The target is SarZ, an HTH-type transcriptional regulator from Fulvivirga; the sequence shown may be one domain of it.

Target sequence: MDSTSIIINIRKLVRHVNLESKKIQKNYGISIPQLLTLKYLQFQEGNKASHGQITKYLNLNNSTVTGIVNRLTLKGLLSKEQDHKDKRKVYALLTQQGKKMLSRTPQLMHDELSAKLSKLTPQKLEQIEQAFQLVIEVMGIDDVDSNPLFEVDDEEK

Starting binder, the first working design: DDDDGMSPDDRAFVEMYKHGLAAALGAAALLEFRRRGEDGPDYRELLRFTRAHARLFLRYRRYLQN

Computed backbone of the complex, before any changes:
Amino acid sequence: MDSTSIIINIRKLVRHVNLESKKIQKNYGISIPQLLTLKYLQFQEGNKASHGQITKYLNLNNSTVTGIVNRLTLKGLLSKEQDHKDKRKVYALLTQQGKKMLSRTPQLMHDELSAKLSKLTPQKLEQIEQAFQLVIEVMGIDDVDSNPLFEVDDEEK
Amino acid sequence: DDDDGMSPDDRAFVEMYKHGLAAALGAAALLEFRRRGEDGPDYRELLRFTRAHARLFLRYRRYLQN
Repeated sequence: MDSTSIIINIRKLVRHVNLESKKIQKNYGISIPQLLTLKYLQFQEGNKASHGQITKYLNLNNSTVTGIVNRLTLKGLLSKEQDHKDKRKVYALLTQQGKKMLSRTPQLMHDELSAKLSKLTPQKLEQIEQAFQLVIEVMGIDDVDSNPLFEVDDEEK
Repeated sequence: DDDDGMSPDDRAFVEMYKHGLAAALGAAALLEFRRRGEDGPDYRELLRFTRAHARLFLRYRRYLQN
């Protein structure tokens, strides 16, 4: 196996994701986090969710999520609904325009790649799934700092 | 630039997503190297690449969560 070829192919996929992000913004006027928000609401009961639910889903801070929701509301893709019992609770509701936008937006590169990967052998697919699980574990662990790039051979000297 | 329609936070999210994808695919390839018992220069280069992207992913994630 050749690391250079693998790295080049990974970089091609990353470049494709970047280009798709810019095309979606240019052609449809939304960003990837905005699109993910709309997709999340599409699968929620009543097509609505609280600010806290959206924050947990996107795993972003409150001010960033507020900005996403506000921009989607200005575009008419969401509406805001106040809770009857708690005037401070605001729900984001997917509008009919938002549903139409979702039907017109191309699939994200990740979704398209997943569909093509399903045509691989079950063994190959299982290996890829285990690799994703490993990366999720590594990305959730802060010990990346304990493995600096220069330490491999003489870290313990 | 605001004229491309992306906020700084939206750009940071896209960067986080790209680095996460690169790290995930690098880790998948590292698992295949280990399954074959390959741990030479190619394995170390891929490990370095994967760790670099994982660090950038975590940096953007921390920015977006704080």

Every structure and every binding effect described here is computed, and none has been measured in a laboratory.

Q: Binder residue Ala52 sits on helix 2 with no steady contact to the target. What does Ala52→Arg do?

A: Predicted affinity is essentially unchanged, and the working design stays as it is. The new Arg52 comes close to the target's Arg11, a like charge, and finds no partner there. The swap probably matters little because this position carries no contact to begin with.

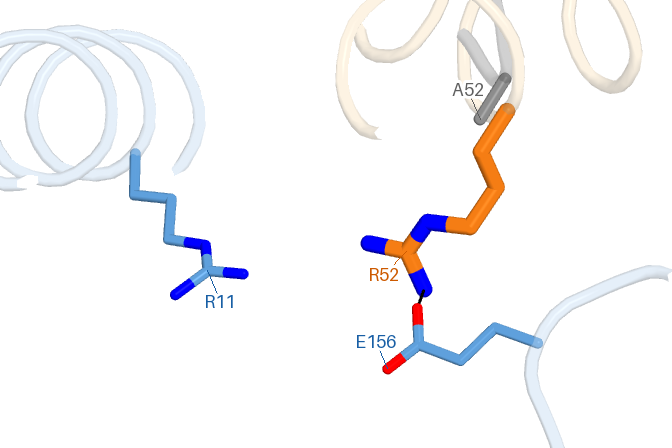
Close-up of Ala52→Arg, with the old side chain in gray, the new one in orange and the target's Arg11 and Glu156 in blue. Only one of the repeated predictions is pictured each time, with dashes for its possible hydrogen bonds; the description keeps to bonds found in a majority of the models.

Q: Arg48, also on the binder's helix 2, has no steady target contact. What follows from Arg48→Ser?

A: This mutant performs on a par with the working design in silico, so the swap is not kept. Ser48 touches nothing steadily either. The pose shifts: binder Leu31 now packs against the target's Leu149, while binder Asp42 loses its hydrogen bond to the backbone of the target's Ser3. These changes may roughly offset each other.

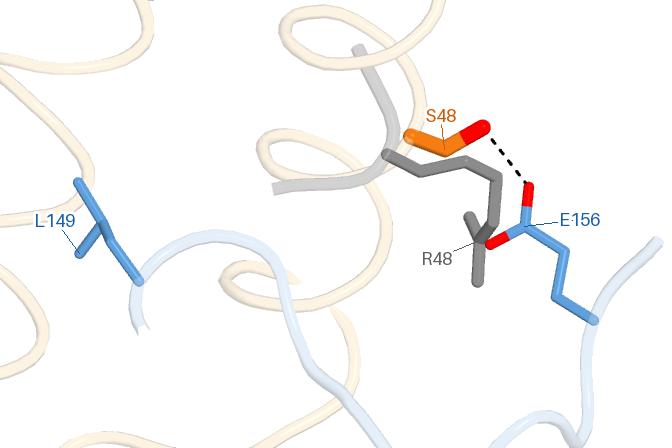
Close-up of Arg48→Ser, with the target's Leu149 and Glu156.

Q: Three swaps come together: Asp4→His + Asp9→Val + Glu38→Gln. Asp9, on helix 1, hydrogen-bonds to the target's Thr64; the other two are loop residues grazing the target. How does the mutant fare?

A: It is a poorer predicted binder, and the working design stands. Val9 only brushes Thr64, and His4 has no more hold on the target's Gln25 than Asp4 had. Gln38 does gain a hydrogen bond to the backbone of the target's Met1. Losing a polar partner for Thr64 may contribute, since valine's side chain cannot hydrogen-bond, but the three swaps are not separated.

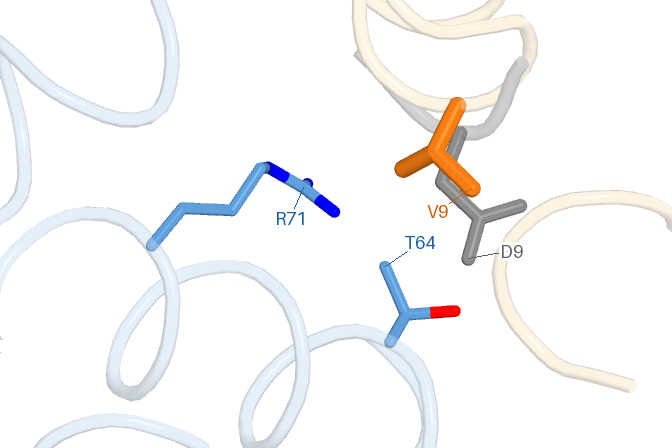
Close-up of Asp9→Val, with the target's Thr64 and Arg71.

Q: Now helix 1 takes Asp10→Arg + Val14→Ile + Ala29→Glu. In the working design, Asp10 pairs with the target's Arg71 and hydrogen-bonds to Ser31, Val14 packs on Ser21, and Ala29 packs on Ile6. What happens?

A: A large predicted loss, so none of the three is carried forward. The model no longer places the binder with confidence, which leaves no new contacts to interpret. Arg10 would put a positive charge where the target already has Arg71, a plausible cause, though the other swaps could share the blame.

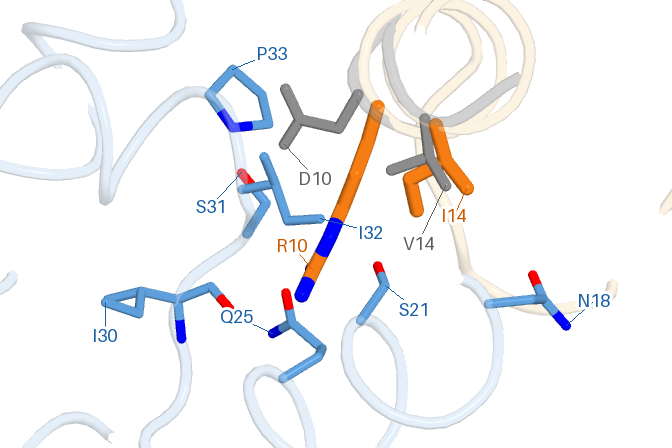
Asp10→Arg and Val14→Ile laid onto the earlier design's pose, with the target's Asn18, Ser21, Gln25, Ile30, Ser31, Ile32 and Pro33.

Q: Leu21→Ser + Ala28→Glu + Tyr63→Phe alters three binder residues that each touch the target only lightly, the first two on helix 1 and the last on helix 2. Does the combination help?

A: The mutant underperforms in silico, and the working design is retained. Glu28 forms a salt bridge with the target's Lys116, but Ser21 and Phe63 have no steady contact. Elsewhere, binder Phe33 gains packing on Ser3 and Ala54 on Phe132, while Glu45 stops packing on Ser3. The contacts do not clearly explain the loss.

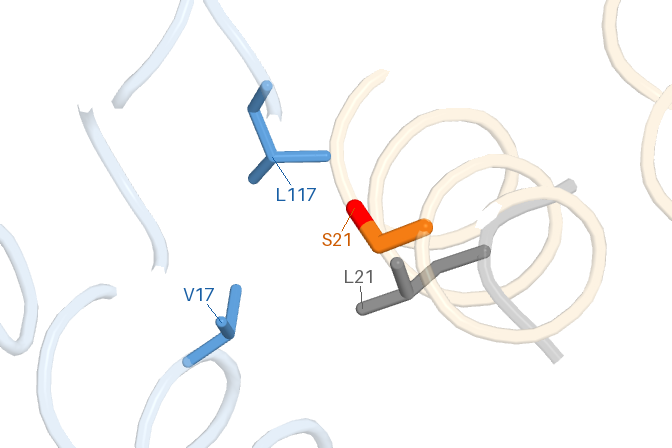
Close-up of Leu21→Ser, with the target's Val17 and Leu117.

Q: What comes of Ala23→Gly + Arg36→Gln + Leu64→Arg? On helix 1, Ala23 makes slight contact and Arg36 packs on the target's Met1. Near the end of helix 2, Leu64 packs on Leu60 and bonds through its own backbone to Asn61.

A: Predicted affinity decreases sharply, and the working design is unchanged. The binder's placement is again too uncertain for its contacts to be read. Replacing greasy Leu64 with a charged residue beside Leu60 is one likely problem, but this mutant cannot single it out.

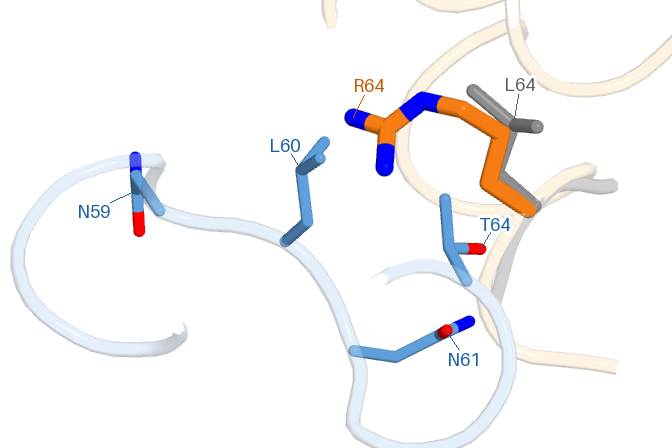
Close-up of Leu64→Arg, with the target's Asn59, Leu60, Asn61 and Thr64.

Q: Phe13→Leu + Lys18→Met + Arg61→Lys changes two helix 1 residues and one on helix 2. Phe13 packs among the target's Ile32, Pro33, Leu36 and Leu60; Lys18 packs on Val14 and hydrogen-bonds to Asn18; Arg61 grazes Asn59. What is the result?

A: The mutant is predicted to bind far more weakly, so all three swaps are dropped. No reliable pose emerges. Leucine is smaller than phenylalanine and lacks its flat ring, while methionine cannot replace lysine's hydrogen bond; either change may hurt, and they are not tested apart here.

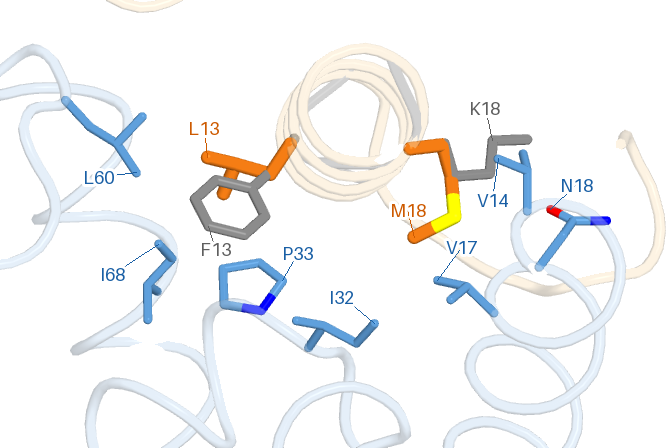
Phe13→Leu and Lys18→Met laid onto the earlier design's pose, with the target's Val14, Val17, Asn18, Ile32, Pro33, Leu60 and Ile68.

Q: Asp10→Glu + Arg34→Glu + Leu56→Arg keeps the negative charge at position 10 and changes two residues, on helices 1 and 2, that have no steady target contact. What does this do?

A: It is a better predicted binder and becomes the working design, with all three swaps carried forward. Glu10 keeps the salt bridge with the target's Arg71, the hydrogen bond to Ser31 and the packing on Pro33, and adds contacts with Gln34 and Ile68. Glutamate's longer side chain probably helps it reach them. Glu34 and Arg56 still touch nothing steadily, but their share in the gain is untested.

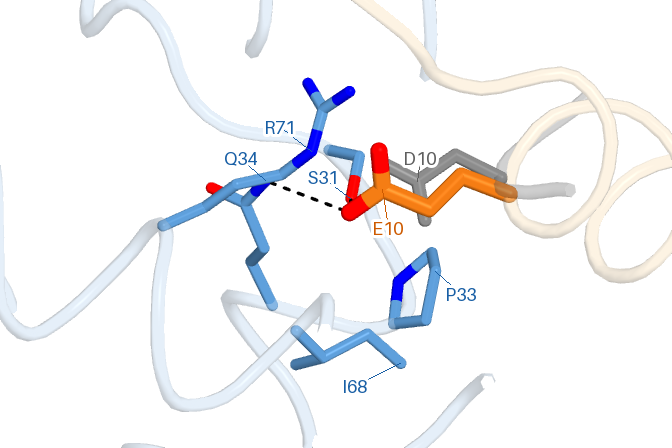
Close-up of Asp10→Glu, with the target's Ser31, Pro33, Gln34, Ile68 and Arg71.

Q: In the working design, loop residue Ser7 lies just ahead of helix 1 and makes only slight contact with the target's Arg71. What does Ser7→Ala do alone?

A: The mutant outperforms the working design in silico and replaces it. Ala7 packs on Arg71, and binder Asp9 exchanges its hydrogen bond to Thr64 for a salt bridge with Arg71. Perhaps serine's hydroxyl, lacking a steady partner, is better removed here.

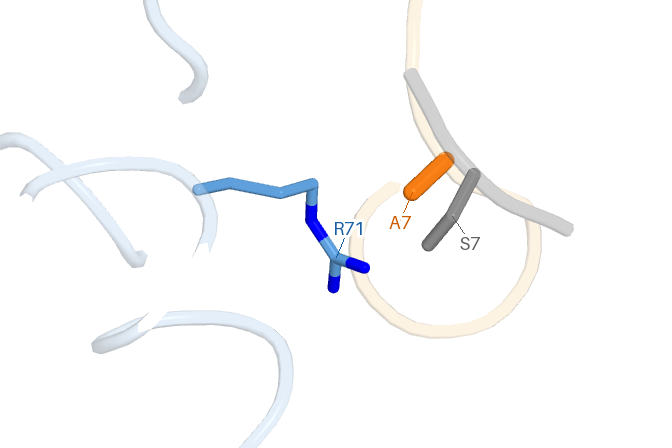
Close-up of Ser7→Ala, with the target's Arg71.

Q: Ala27→Met + Arg51→Tyr + Leu64→Lys places larger side chains at two positions without steady contact, on helices 1 and 2, and a charged one at Leu64. How does it compare?

A: It brings a large predicted loss, and the working design stays. Met27 packs on the target's Val135 and Tyr51 on Met139, yet Lys64 gives up the packing on Leu60 and keeps only a hydrogen bond from its backbone to Asn61. Binder Val14 also leaves Ile32, and Leu46 leaves Ile7. Lost greasy contact near the core of the interface may outweigh the new contacts, though no single swap can be blamed.

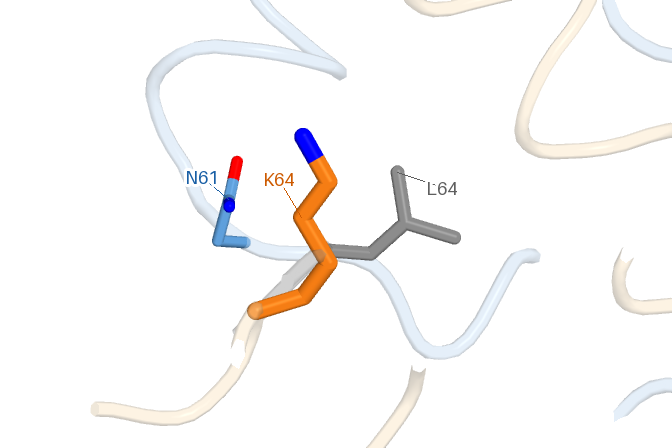
Leu64→Lys, with the old binder laid onto the new pose, and the target's Asn61.

Q: Loop residue Glu38 lightly touches the target's Met1. What does Glu38→Ile change?

A: Predicted affinity holds steady, and the swap is not adopted. Ile38 has no steady contact. Binder Asp9 drops its salt bridge with Arg71 and returns to hydrogen-bonding Thr64. The tiny original contact at 38 probably leaves little to lose.

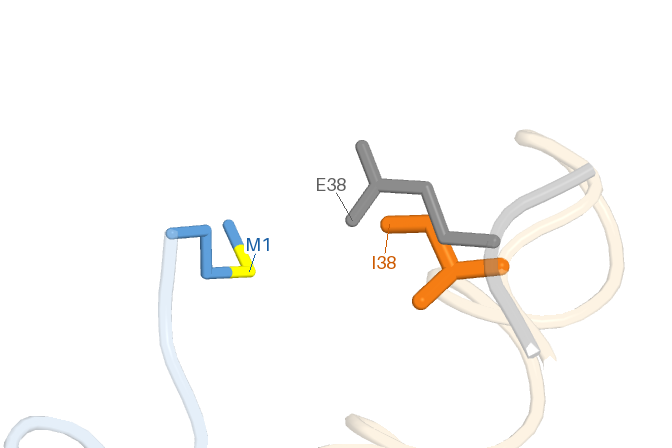
Close-up of Glu38→Ile, with the target's Met1.

Q: Next come Glu10→Ile + Leu31→Phe + Tyr63→Phe. Glu10 holds Arg71, Ser31 and Gln34, whereas Leu31 on helix 1 and Tyr63 on helix 2 make only slight contact. What is the effect?

A: The mutant is a much poorer predicted binder, and the working design remains. Its pose is not dependable. Isoleucine can neither pair with the target's Arg71 nor hydrogen-bond through its side chain, a likely contributor, although the swaps arrive together.

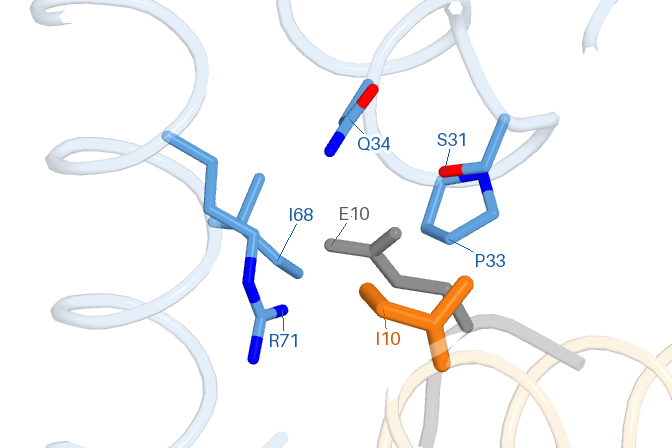
Close-up of Glu10→Ile, with the target's Ser31, Pro33, Gln34, Ile68 and Arg71.

Q: Phe13 now packs on the target's Pro33, Leu36 and Leu60. What if Phe13→Ala is made alone?

A: Predicted affinity drops heavily, and this time one swap is responsible. Ala13 reaches only Leu60, and the pose shifts: binder Tyr17 leaves Val17 for a hydrogen bond to the backbone of Leu58, and Val14 trades Ile32 for Pro33. Alanine is probably too small to fill the space. The working design keeps Phe13.

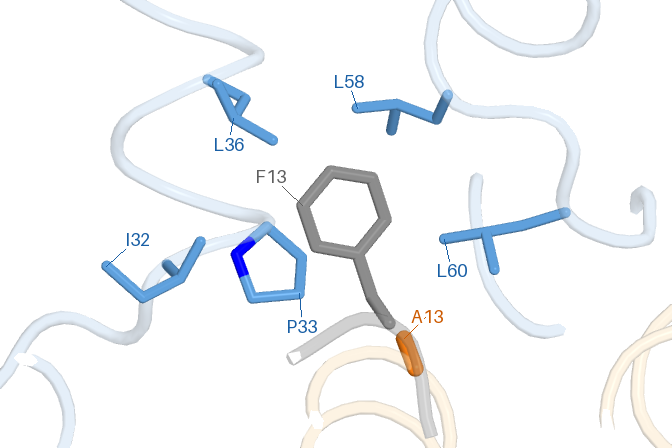
Close-up of Phe13→Ala, with the target's Ile32, Pro33, Leu36, Leu58 and Leu60.

Q: Asp9→Glu + Tyr17→Arg + Phe33→Met changes three contacting residues on helix 1. Does the interface tolerate it?

A: Yes, with no real change in predicted affinity, so the working design is kept. Glu9 preserves the salt bridge with Arg71 and the packing on Thr64, as expected from its matching charge. Arg17 loses Tyr17's packing on the target's Val17, and Met33 holds Met1 but not Ile6. New packing by binder Leu21 on Leu13 and Leu46 on Ile6 may compensate.

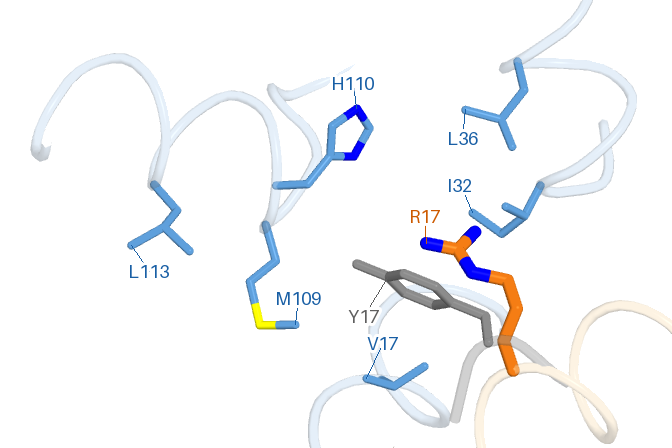
Close-up of Tyr17→Arg, with the target's Val17, Ile32, Leu36, Met109, His110 and Leu113.

Q: Phe33 packs on the target's Met1 and Ile6. What does Phe33→Tyr do by itself?

A: The mutant matches the working design in silico and does not replace it. Tyr33 gives up that packing but hydrogen-bonds to the backbone of the target's Ser3, while binder Asp42 loses its own bond to that backbone. Binder Asp4 gains a salt bridge with Lys22. Tyrosine's added hydroxyl may trade one kind of contact for another.

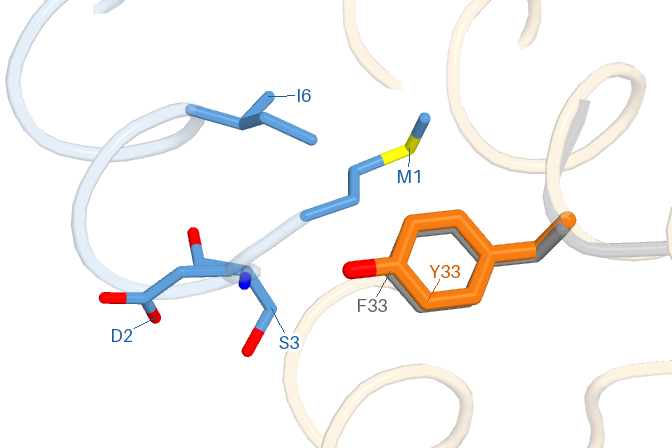
Phe33→Tyr, with the old binder laid onto the new pose, and the target's Met1, Asp2, Ser3 and Ile6.

Q: Finally, Asp3→Glu + Glu10→Ile + Phe13→His combines a loop residue without steady contact and two helix 1 residues that contact the target. Where does this land?

A: Far below the working design in predicted affinity, so nothing is carried forward. The pose is too uncertain to read. Losing the negative charge facing Arg71 is a plausible factor, but the effects of Ile10 and His13 cannot be separated.

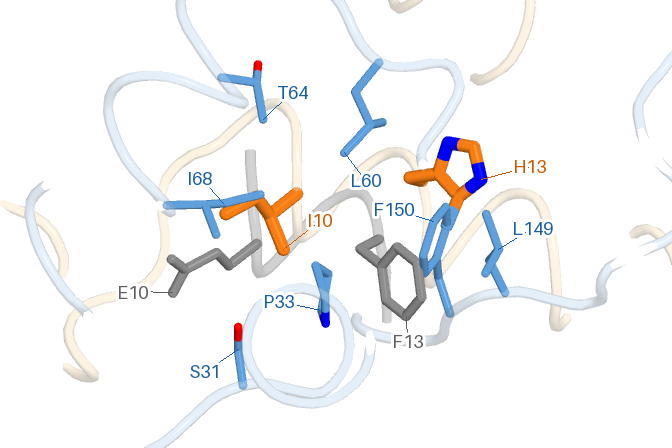
Close-up of Glu10→Ile and Phe13→His, with the target's Ser31, Pro33, Leu60, Thr64, Ile68, Leu149 and Phe150.

The best design overall is the Ser7→Ala mutant, which also carries Asp10→Glu, Arg34→Glu and Leu56→Arg. Together they give a large predicted gain over the starting binder.

Final design: DDDDGMAPDERAFVEMYKHGLAAALGAAALLEFERRGEDGPDYRELLRFTRAHARRFLRYRRYLQN

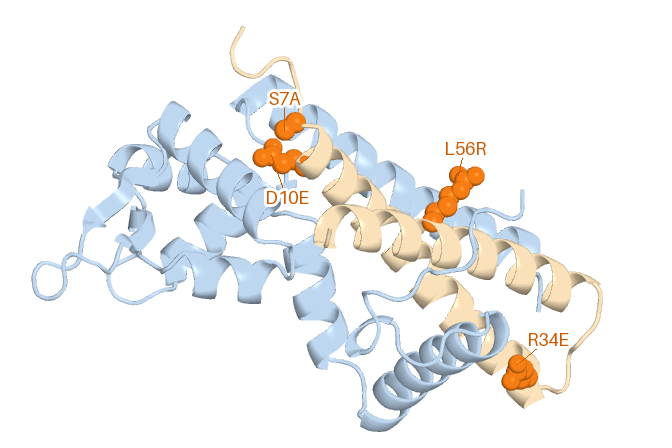
The whole final complex, with the target in pale blue, the binder in pale orange and the side chains that differ from the start as orange spheres.

What does this target want from a binder? The predictions favor a large aromatic side chain at position 13, against Pro33, Leu36 and Leu60: alanine alone is costly there, and leucine and histidine appear only in failing combinations. They favor an acid at position 10, facing Arg71, Ser31 and Gln34, with glutamate part of a winning set; arginine and isoleucine there occur only in mutants with large predicted losses. An acid also suits position 9, near Thr64 and Arg71, while small, nonpolar alanine suits position 7. A greasy residue at 64, beside Leu60, looks wise, since both charged replacements sit in heavily losing mutants, though never alone. Position 33 is more forgiving: tyrosine holds level alone, and methionine does so in company. Binder Asp42, Glu45 and Phe49 contact the target's first helix, but no swap tests them. Positions 38, 48 and 52 offer little leverage in the single swaps tried. The main things to avoid are shrinking residue 13 and, more tentatively, removing the negative charge at 10 or adding charge at 64.